Client: My target is a DUF7793 domain-containing protein from Herpetosiphon, possibly just one domain of it: MTMYSRQIDAQTRTAQFSYDPRGILWIISLPAAQESPADATENVAVMQRLLANRPNSAVILDMRALEAIDREARHIYTSGDTKFPTRALAIVVESATSRITGNLYMTISRGSGRPTRMFQTPADAEIWAVNQLN

The starting minibinder has 79 residues: MTLKKMIKNAKDKEDKKHLKEIKKVLDENLPVVAKKIKKEGGTEKDAKDTLDSLGVFAAFIPDGEKSMKDLKKVLKQFK

Here is the predicted structure of the unmutated complex.
Amino acid sequence: MTMYSRQIDAQTRTAQFSYDPRGILWIISLPAAQESPADATENVAVMQRLLANRPNSAVILDMRALEAIDREARHIYTSGDTKFPTRALAIVVESATSRITGNLYMTISRGSGRPTRMFQTPADAEIWAVNQLN
Amino acid sequence: MTLKKMIKNAKDKEDKKHLKEIKKVLDENLPVVAKKIKKEGGTEKDAKDTLDSLGVFAAFIPDGEKSMKDLKKVLKQFK
């Protein structure tokens, strides 16, 4: 059973977006997507639109299917200049492990200006993200 | 997404060079990380997965020098 919403609220060249009424915006990379800076800009704009009237929201960015992401695209998501209207960001990659995610959390969160953590599974990301909204 | 895939598919030469530098630091620290993880009941694969996760994370830090500094700081926790 998937841990994200089955309803698709938007789709870009690289990702599908689903808003969960609990305040979670799921962003799932499309299979084999290769993300350019323009793609990251588009994805941020969609996030901003979907969260415009939802100030108590968290984002789960599931990057497991992503094949490539340009340096500038990566930095669009982590730059302090990028306005994410979100309380927390969870990033899902298949290689993440819970053993050290707390240490990574402090480093990324300091840079992004919001609680930001990596997870191996969508289920762990969901548990954490919901807790950030309480 | 893995650090290997990021290196393979990197289009920018300076990005690829930076990603490879991250990979080199991770490979140099594999014995220390593996020793600690095995002591905690993990496997060699768990250590490699942990290092790949750190590499992917470090690649998301915009400042390359800060990226390397933060990576090395986290790796000290395994000593």
């Amino acid at each position: 059973m998937t841990m994200y919403s089955r309803q698709i609220d938007a789709q870009t060249r690289t990702a599908q977006f689903s808003y969960d009424p609990r305040g979670i915006l799921w962003i799932i990379s499309l299979p084999a997507a290769q993300e350019s800076p323009a793609d990251a800009t588009e994805n941020v704009a969609v996030m901003q639109r979907l969260l415009a009237n939802r100030p108590n929201s968290a984002v789960i960015l599931d990057m497991r299917a992503l094949e490539a992401i340009d340096r500038e695209a990566r930095h669009i998501y982590t730059s302090g200049d990028t306005k994410f209207p979100t309380r927390a960001l969870a990033i899902v990659v298949e290689s993440a492990t819970s053993r050290i995610t707390g240490n990574l959390y402090m480093t990324i969160s300091r840079g992004s200006g919001r609680p930001t953590r990596m997870f191996q599974t969508p289920a762990d990301a969901e548990i954490w993200a919901v807790n950030q909204l309480n | 997404m893995t650090l290997k895939k990021m290196i393979k598919n990197a289009k920018d030469k300076e990005d690829k060079k930076h990603l490879k530098e991250i990979k080199k630091v991770l490979d140099e620290n594999l014995p220390v990380v593996a020793k600690k993880i095995k002591k905690e009941g993990g496997t060699e694969k768990d250590a490699k997965d942990t290092l790949d996760s750190l590499g992917v994370f470090a690649a998301f830090i915009p400042d390359g020098e800060k990226s390397m500094k933060d990576l090395k700081k986290v790796l000290k926790q395994f000593k």

Where do they meet?

Consultant: Every structure and binding effect here is computed, and none is measured. Binder helix 3 lies at the center of the site, with F57 against target L104, I108 and M118, and F60 against target M63, I69, R74 and T78. Binder D15 forms a salt bridge with target R74, while the binder's N-terminal end follows the target loop around E67.

Client: What does N9->F/D12->E/F57->G do?

Consultant: It ranks far lower, and no reliable pose emerges. Binder N9 originally hydrogen-bonds to the backbone of target E67, which phenylalanine cannot do, and D12 only grazes target R71. Glycine at 57 removes a ring from a hydrophobic patch and may loosen helix 3. That is a plausible cause, but the substitutions are not tested separately.

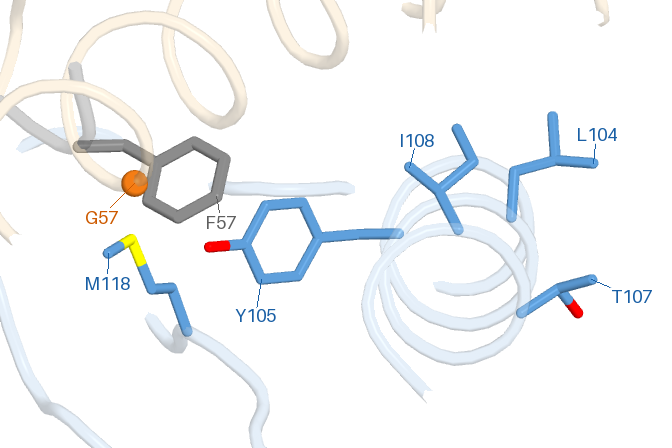
F57->G beside target L104, Y105, T107, I108 and M118, with the old side chain gray, the new one orange and target residues blue. Throughout, dashed lines are the polar contacts of just the one model drawn; some don't hold up in repeat predictions, and the text doesn't count them.

Client: And E40->F, in helix 2?

Consultant: Predicted binding is essentially unchanged. Binder E40 just brushes target R99, and the phenylalanine finds no lasting partner. An aromatic ring seems to offer little at this edge, so the starting sequence remains the working design.

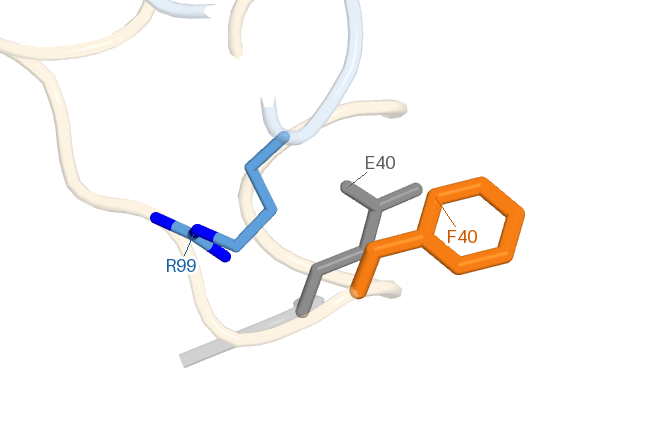
E40->F with target R99.

Client: How about F60->H?

Consultant: This mutant comes out behind. Histidine keeps the contact with target R74 and the backbone hydrogen bond to target T78, but gives up the packing against M63, I69 and T78. A smaller, more polar ring probably suits those nonpolar surfaces less well.

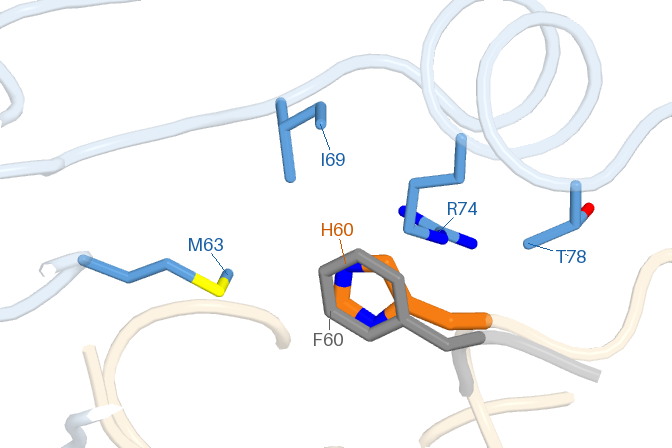
F60->H among target M63, I69, R74 and T78.

Client: What happens with D15->V/E40->K/P62->I?

Consultant: Predicted binding is reduced, and the binder shifts. Valine at 15 still touches target R71 but cannot form the salt bridge with R74. Lysine at 40 meets target I100, and isoleucine at 62 adds target R71 to the proline's contact with H75. Losing the charge pair may outweigh that packing, though no substitution can be singled out.

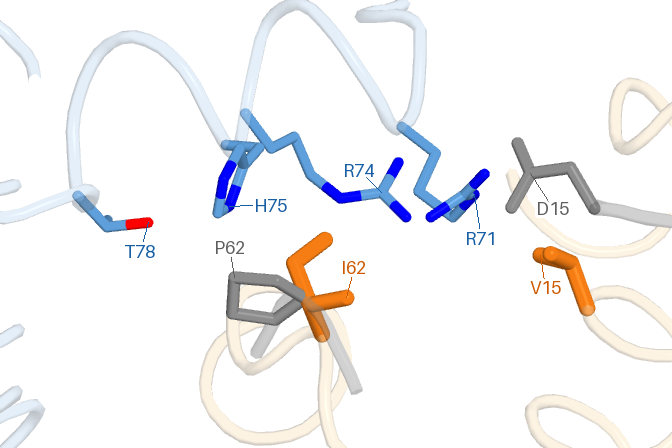
P62->I and D15->V near target R71, R74, H75 and T78.

Client: Does K5->T matter, in helix 1?

Consultant: It ranks about level with the working design. Binder K5 only skims target E67, and the shorter threonine makes no persistent contact, so there is apparently little to lose.

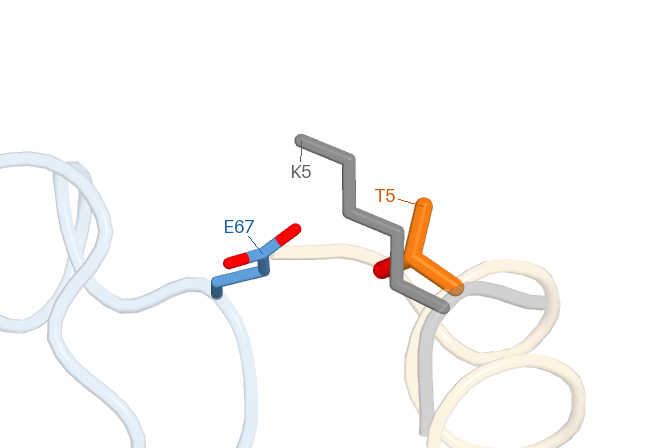
K5->T with target E67.

Client: And L54->K, in helix 3?

Consultant: Predicted binding holds steady. The leucine rests against target L104, whereas lysine hydrogen-bonds to that residue's backbone and lies against target M106. Its long carbon chain and polar tip may together make up for the leucine. The working design keeps L54.

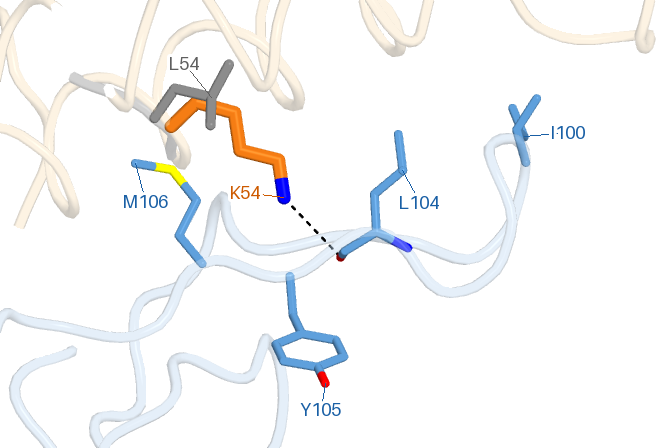
L54->K near target I100, L104, Y105 and M106.

Client: What about E40->D?

Consultant: The mutant comes out about even. The shorter acid, like the glutamate, has only a glancing contact with target R99. Elsewhere, binder K5 gains a salt bridge to target E67, without evident benefit.

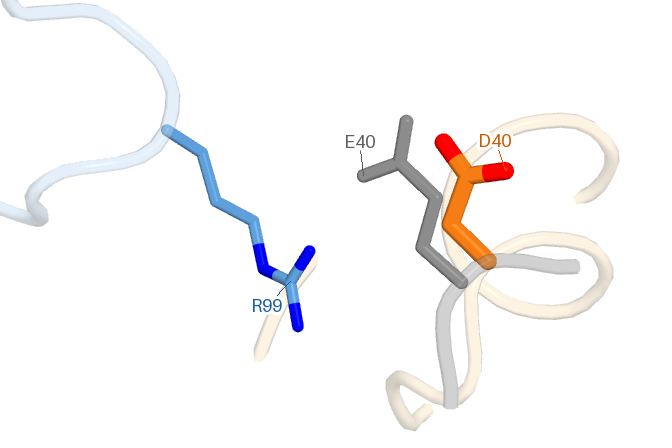
E40->D with target R99.

Client: How does K5->R fare?

Consultant: Predicted binding is unchanged. Arginine keeps the positive charge and packs against target E67, which lysine hardly reaches, but the closer contact earns it no place in the working design.

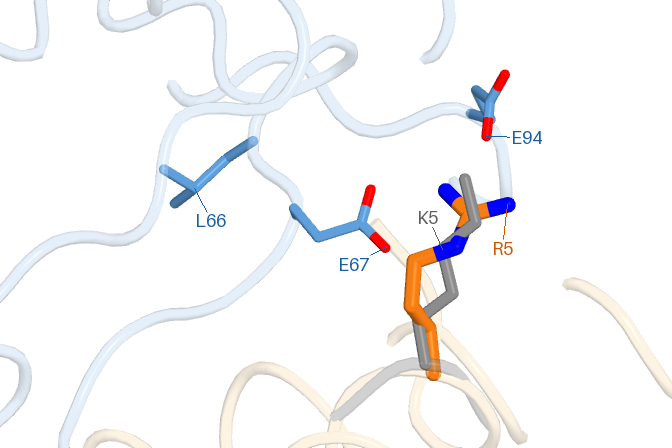
K5->R near target L66, E67 and E94.

Client: What does F60->N do?

Consultant: It is predicted to diminish binding. Asparagine retains only the contact with target R74, losing the packing on M63, I69 and T78 and the backbone hydrogen bond to T78. Together with histidine, it suggests that this position needs a large hydrophobic side chain.

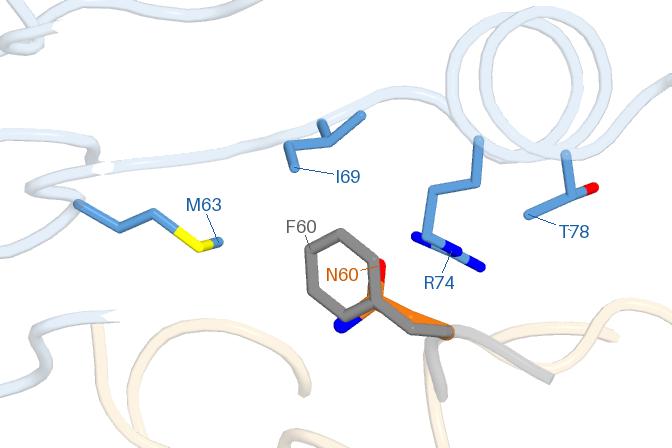
F60->N among target M63, I69, R74 and T78.

Client: And D15->T by itself?

Consultant: It falls far behind, with no dependable pose. The aspartate in helix 2 lies against target R71 and pairs with R74, and a neutral threonine cannot replace that charge. This points to the acid as an anchor, although the earlier valine mutant, with its other substitutions, lacks the charge and suffers less.

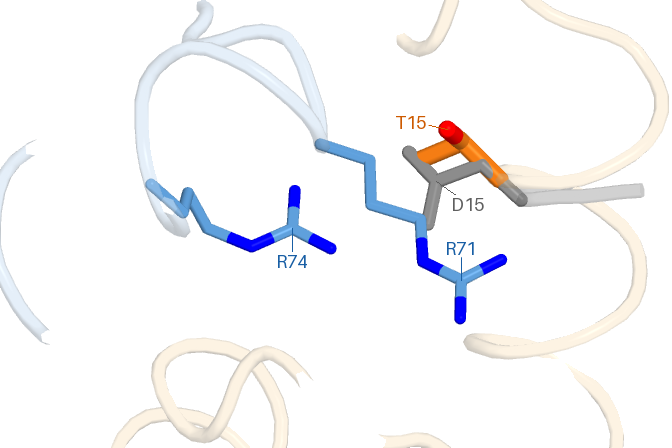
D15->T with target R71 and R74.

Client: What about D15->Q/A59->K/Q77->N?

Consultant: Predicted binding is sharply reduced, and the binder cannot be placed with confidence. Glutamine removes the acid facing target R74. Binder A59 also contacts that arginine, so lysine there could bring like charges together. Binder Q77 only grazes target N103. The charge changes are the likelier culprits, but their shares are unknown.

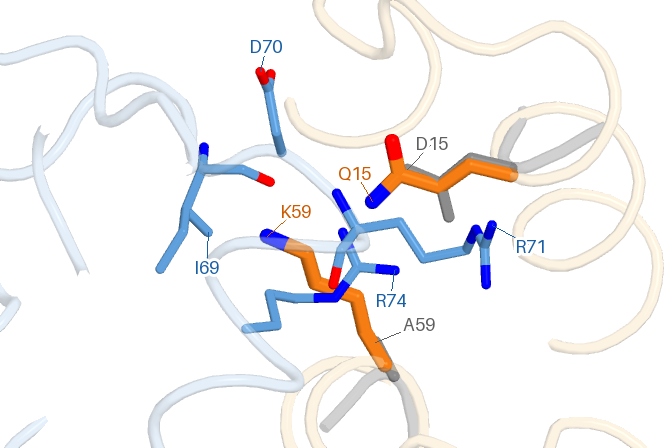
A59->K and D15->Q, laid onto the earlier design's pose, near target I69, D70, R71 and R74.

Client: How does A59->H compare?

Consultant: It ranks lower. Histidine preserves the alanine's packing and backbone hydrogen bond with target R74, and adds a further hydrogen bond to it. However, binder M6 loses R74, and binder F60 loses its hydrogen bond to target T78. The new bond may not repay the disturbance nearby.

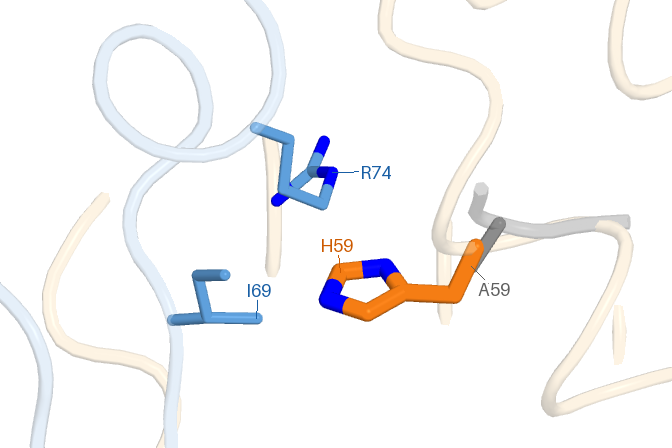
A59->H with target I69 and R74.

Client: And E40->Q?

Consultant: This is predicted to boost binding, and the mutant becomes the working design. Glutamine drops the negative charge and brushes target I100 instead of R99. Farther away, binder M1 and K5 settle against target E67, with K5 forming a salt bridge. That bridge also appears with aspartate at 40, to no advantage, so the contacts do not clearly explain the gain.

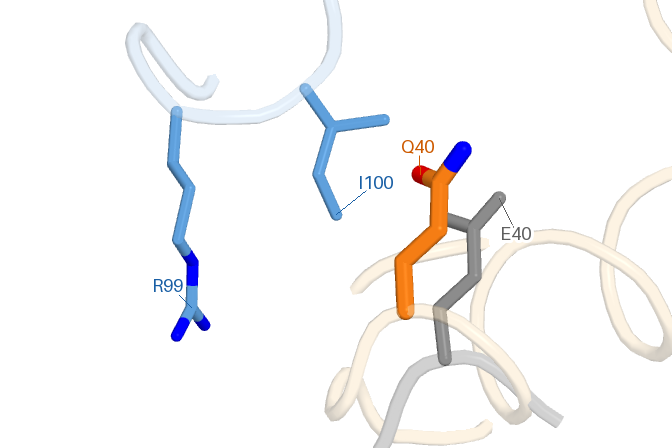
E40->Q with target R99 and I100.

Client: With Q40 in place, what does A59->M/K66->R/Q77->I do?

Consultant: It ranks about the same, so the working design stands. Methionine keeps the alanine's contacts with target R74. In helix 4, arginine at 66 gives up the lysine's faint touch on target R110, while isoleucine at 77 packs more closely on target L104. Binder M6 again loses R74, and F60 its hydrogen bond to T78. Gains and losses may cancel.

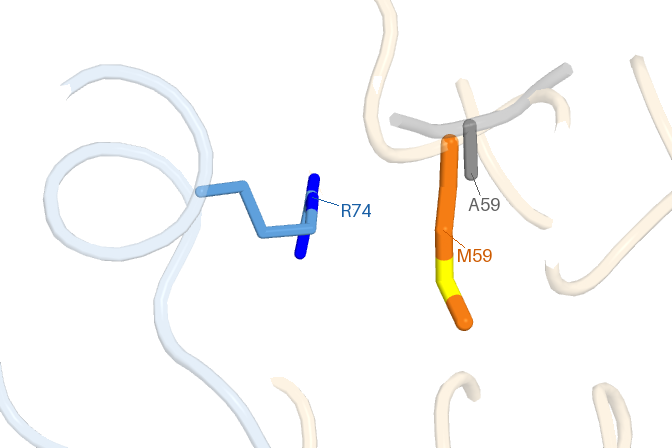
A59->M with target R74.

Client: What about K5->R in this background?

Consultant: Here it comes out behind. Both side chains pack on target E67 and form a salt bridge with it, so arginine adds nothing there. Meanwhile binder M1 loses target E67 and A68, and binder S53 loses a backbone hydrogen bond to target S95. Those losses may explain why a previously neutral substitution now carries a cost.

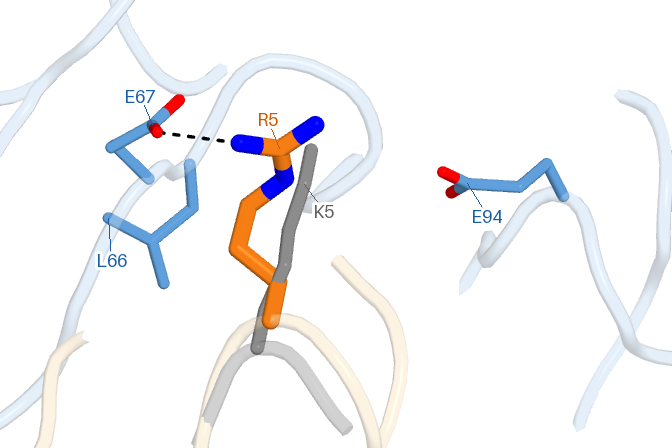
K5->R near target L66, E67 and E94.

Client: What happens with M1->K/T2->H/K11->R?

Consultant: The mutant ranks much lower, and its pose moves. Binder M1 nestles against target M63, L66, E67, A68 and I69, but lysine there holds no stable contact. Histidine at 2 keeps the threonine's packing on target E94 and adds hydrogen bonds to E94 and the R64 backbone. Arginine at 11 turns a slight contact with target D70 into a salt bridge. These polar gains perhaps cannot replace the methionine's packing, though its role is not isolated.

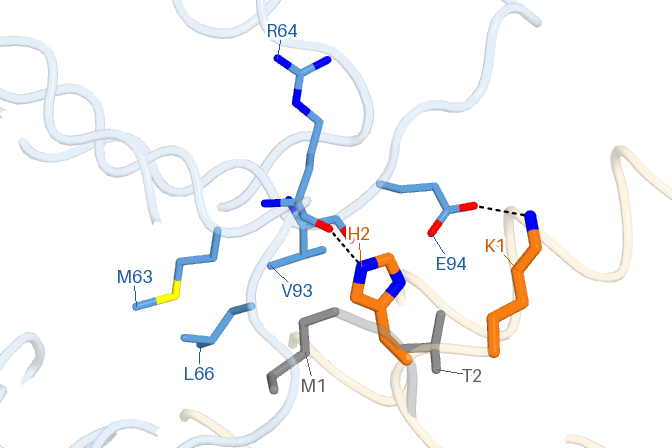
M1->K and T2->H, with the old binder laid onto the new pose, near target M63, R64, L66, V93 and E94.

Client: And S53->N/F57->I/A59->D, all in helix 3?

Consultant: Predicted binding is reduced, again with a shifted pose. Asparagine at 53 trades the serine's hydrogen bonds to target S95 and Y105 for one to the E94 backbone. Isoleucine at 57 keeps target M118 but exchanges Y105, I108, S109 and T116 for M63 and I91. Aspartate at 59 forms a salt bridge with target R74 and loses the backbone hydrogen bond. Losing the broad aromatic ring could matter, but any of these might contribute.

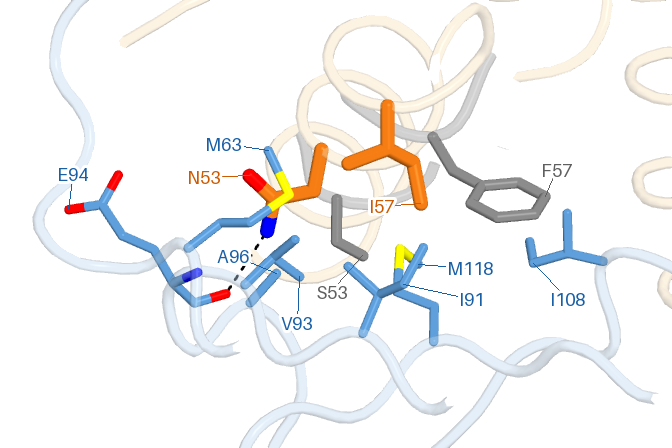
F57->I and S53->N near target M63, I91, V93, E94, A96, I108 and M118.

Client: How does N9->Q/D15->E/P31->E do?

Consultant: It comes out ahead and becomes the working design. Glutamate at 15 maintains the packing on target R71 and the salt bridge with R74. Glutamine at 9 gives up the hydrogen bond to the target's E67 backbone, and position 31 has no steady target contact before or after. Elsewhere, binder K11 pairs with target D70, S53 meets target Q120, and V56 meets target V93. The longer acid may let the binder settle differently, or replacing proline may steady helix 2, but the credit belongs to the combination.

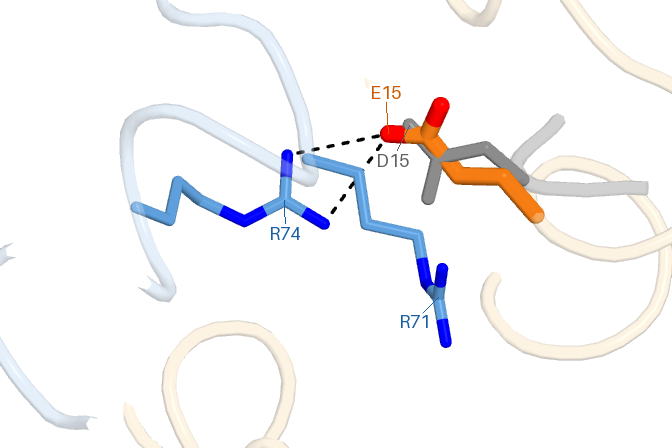
D15->E with target R71 and R74.

Client: Which design is best overall?

Consultant: That one, which carries N9->Q/D15->E/P31->E/E40->Q. It ranks far higher than the start, and its predicted interface is confident: MTLKKMIKQAKDKEEKKHLKEIKKVLDENLEVVAKKIKKQGGTEKDAKDTLDSLGVFAAFIPDGEKSMKDLKKVLKQFK

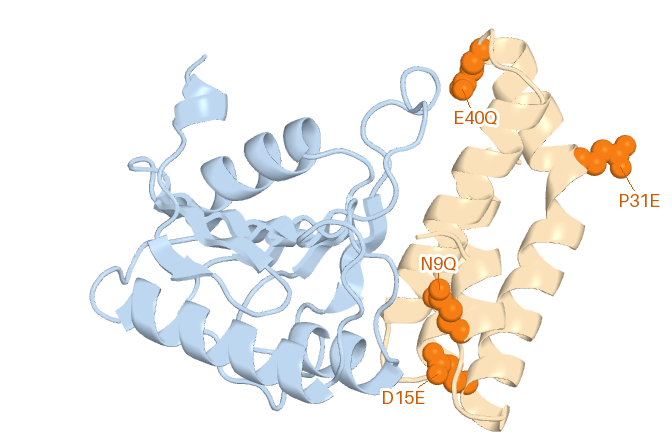
The whole final complex, with the target pale blue, the binder pale orange and side chains that differ from the start as orange spheres.

Client: So what does this target want from a binder?

Consultant: The predictions favor a hydrophobic center with matched charges around it. Binder F60 ends up against target M63, T78, I91, V93 and M118, and smaller polar replacements rank lower. Binder F57 covers target V93, L104 to M106 and M118 to Q120, although the case for its ring rests on combined substitutions. The same caution applies to keeping binder M1 beside target I69.

They also favor an acid at binder position 15, facing target R71 and R74, since every mutant without one falls behind. Lysines at 5 and 11 complement target E67 and D70. Alanine suffices at 59, glutamine is preferred at 40, and 54 tolerates leucine or lysine. Avoid shrinking the central aromatics, neutralizing position 15, or adding a polar bond at the expense of the packing around it.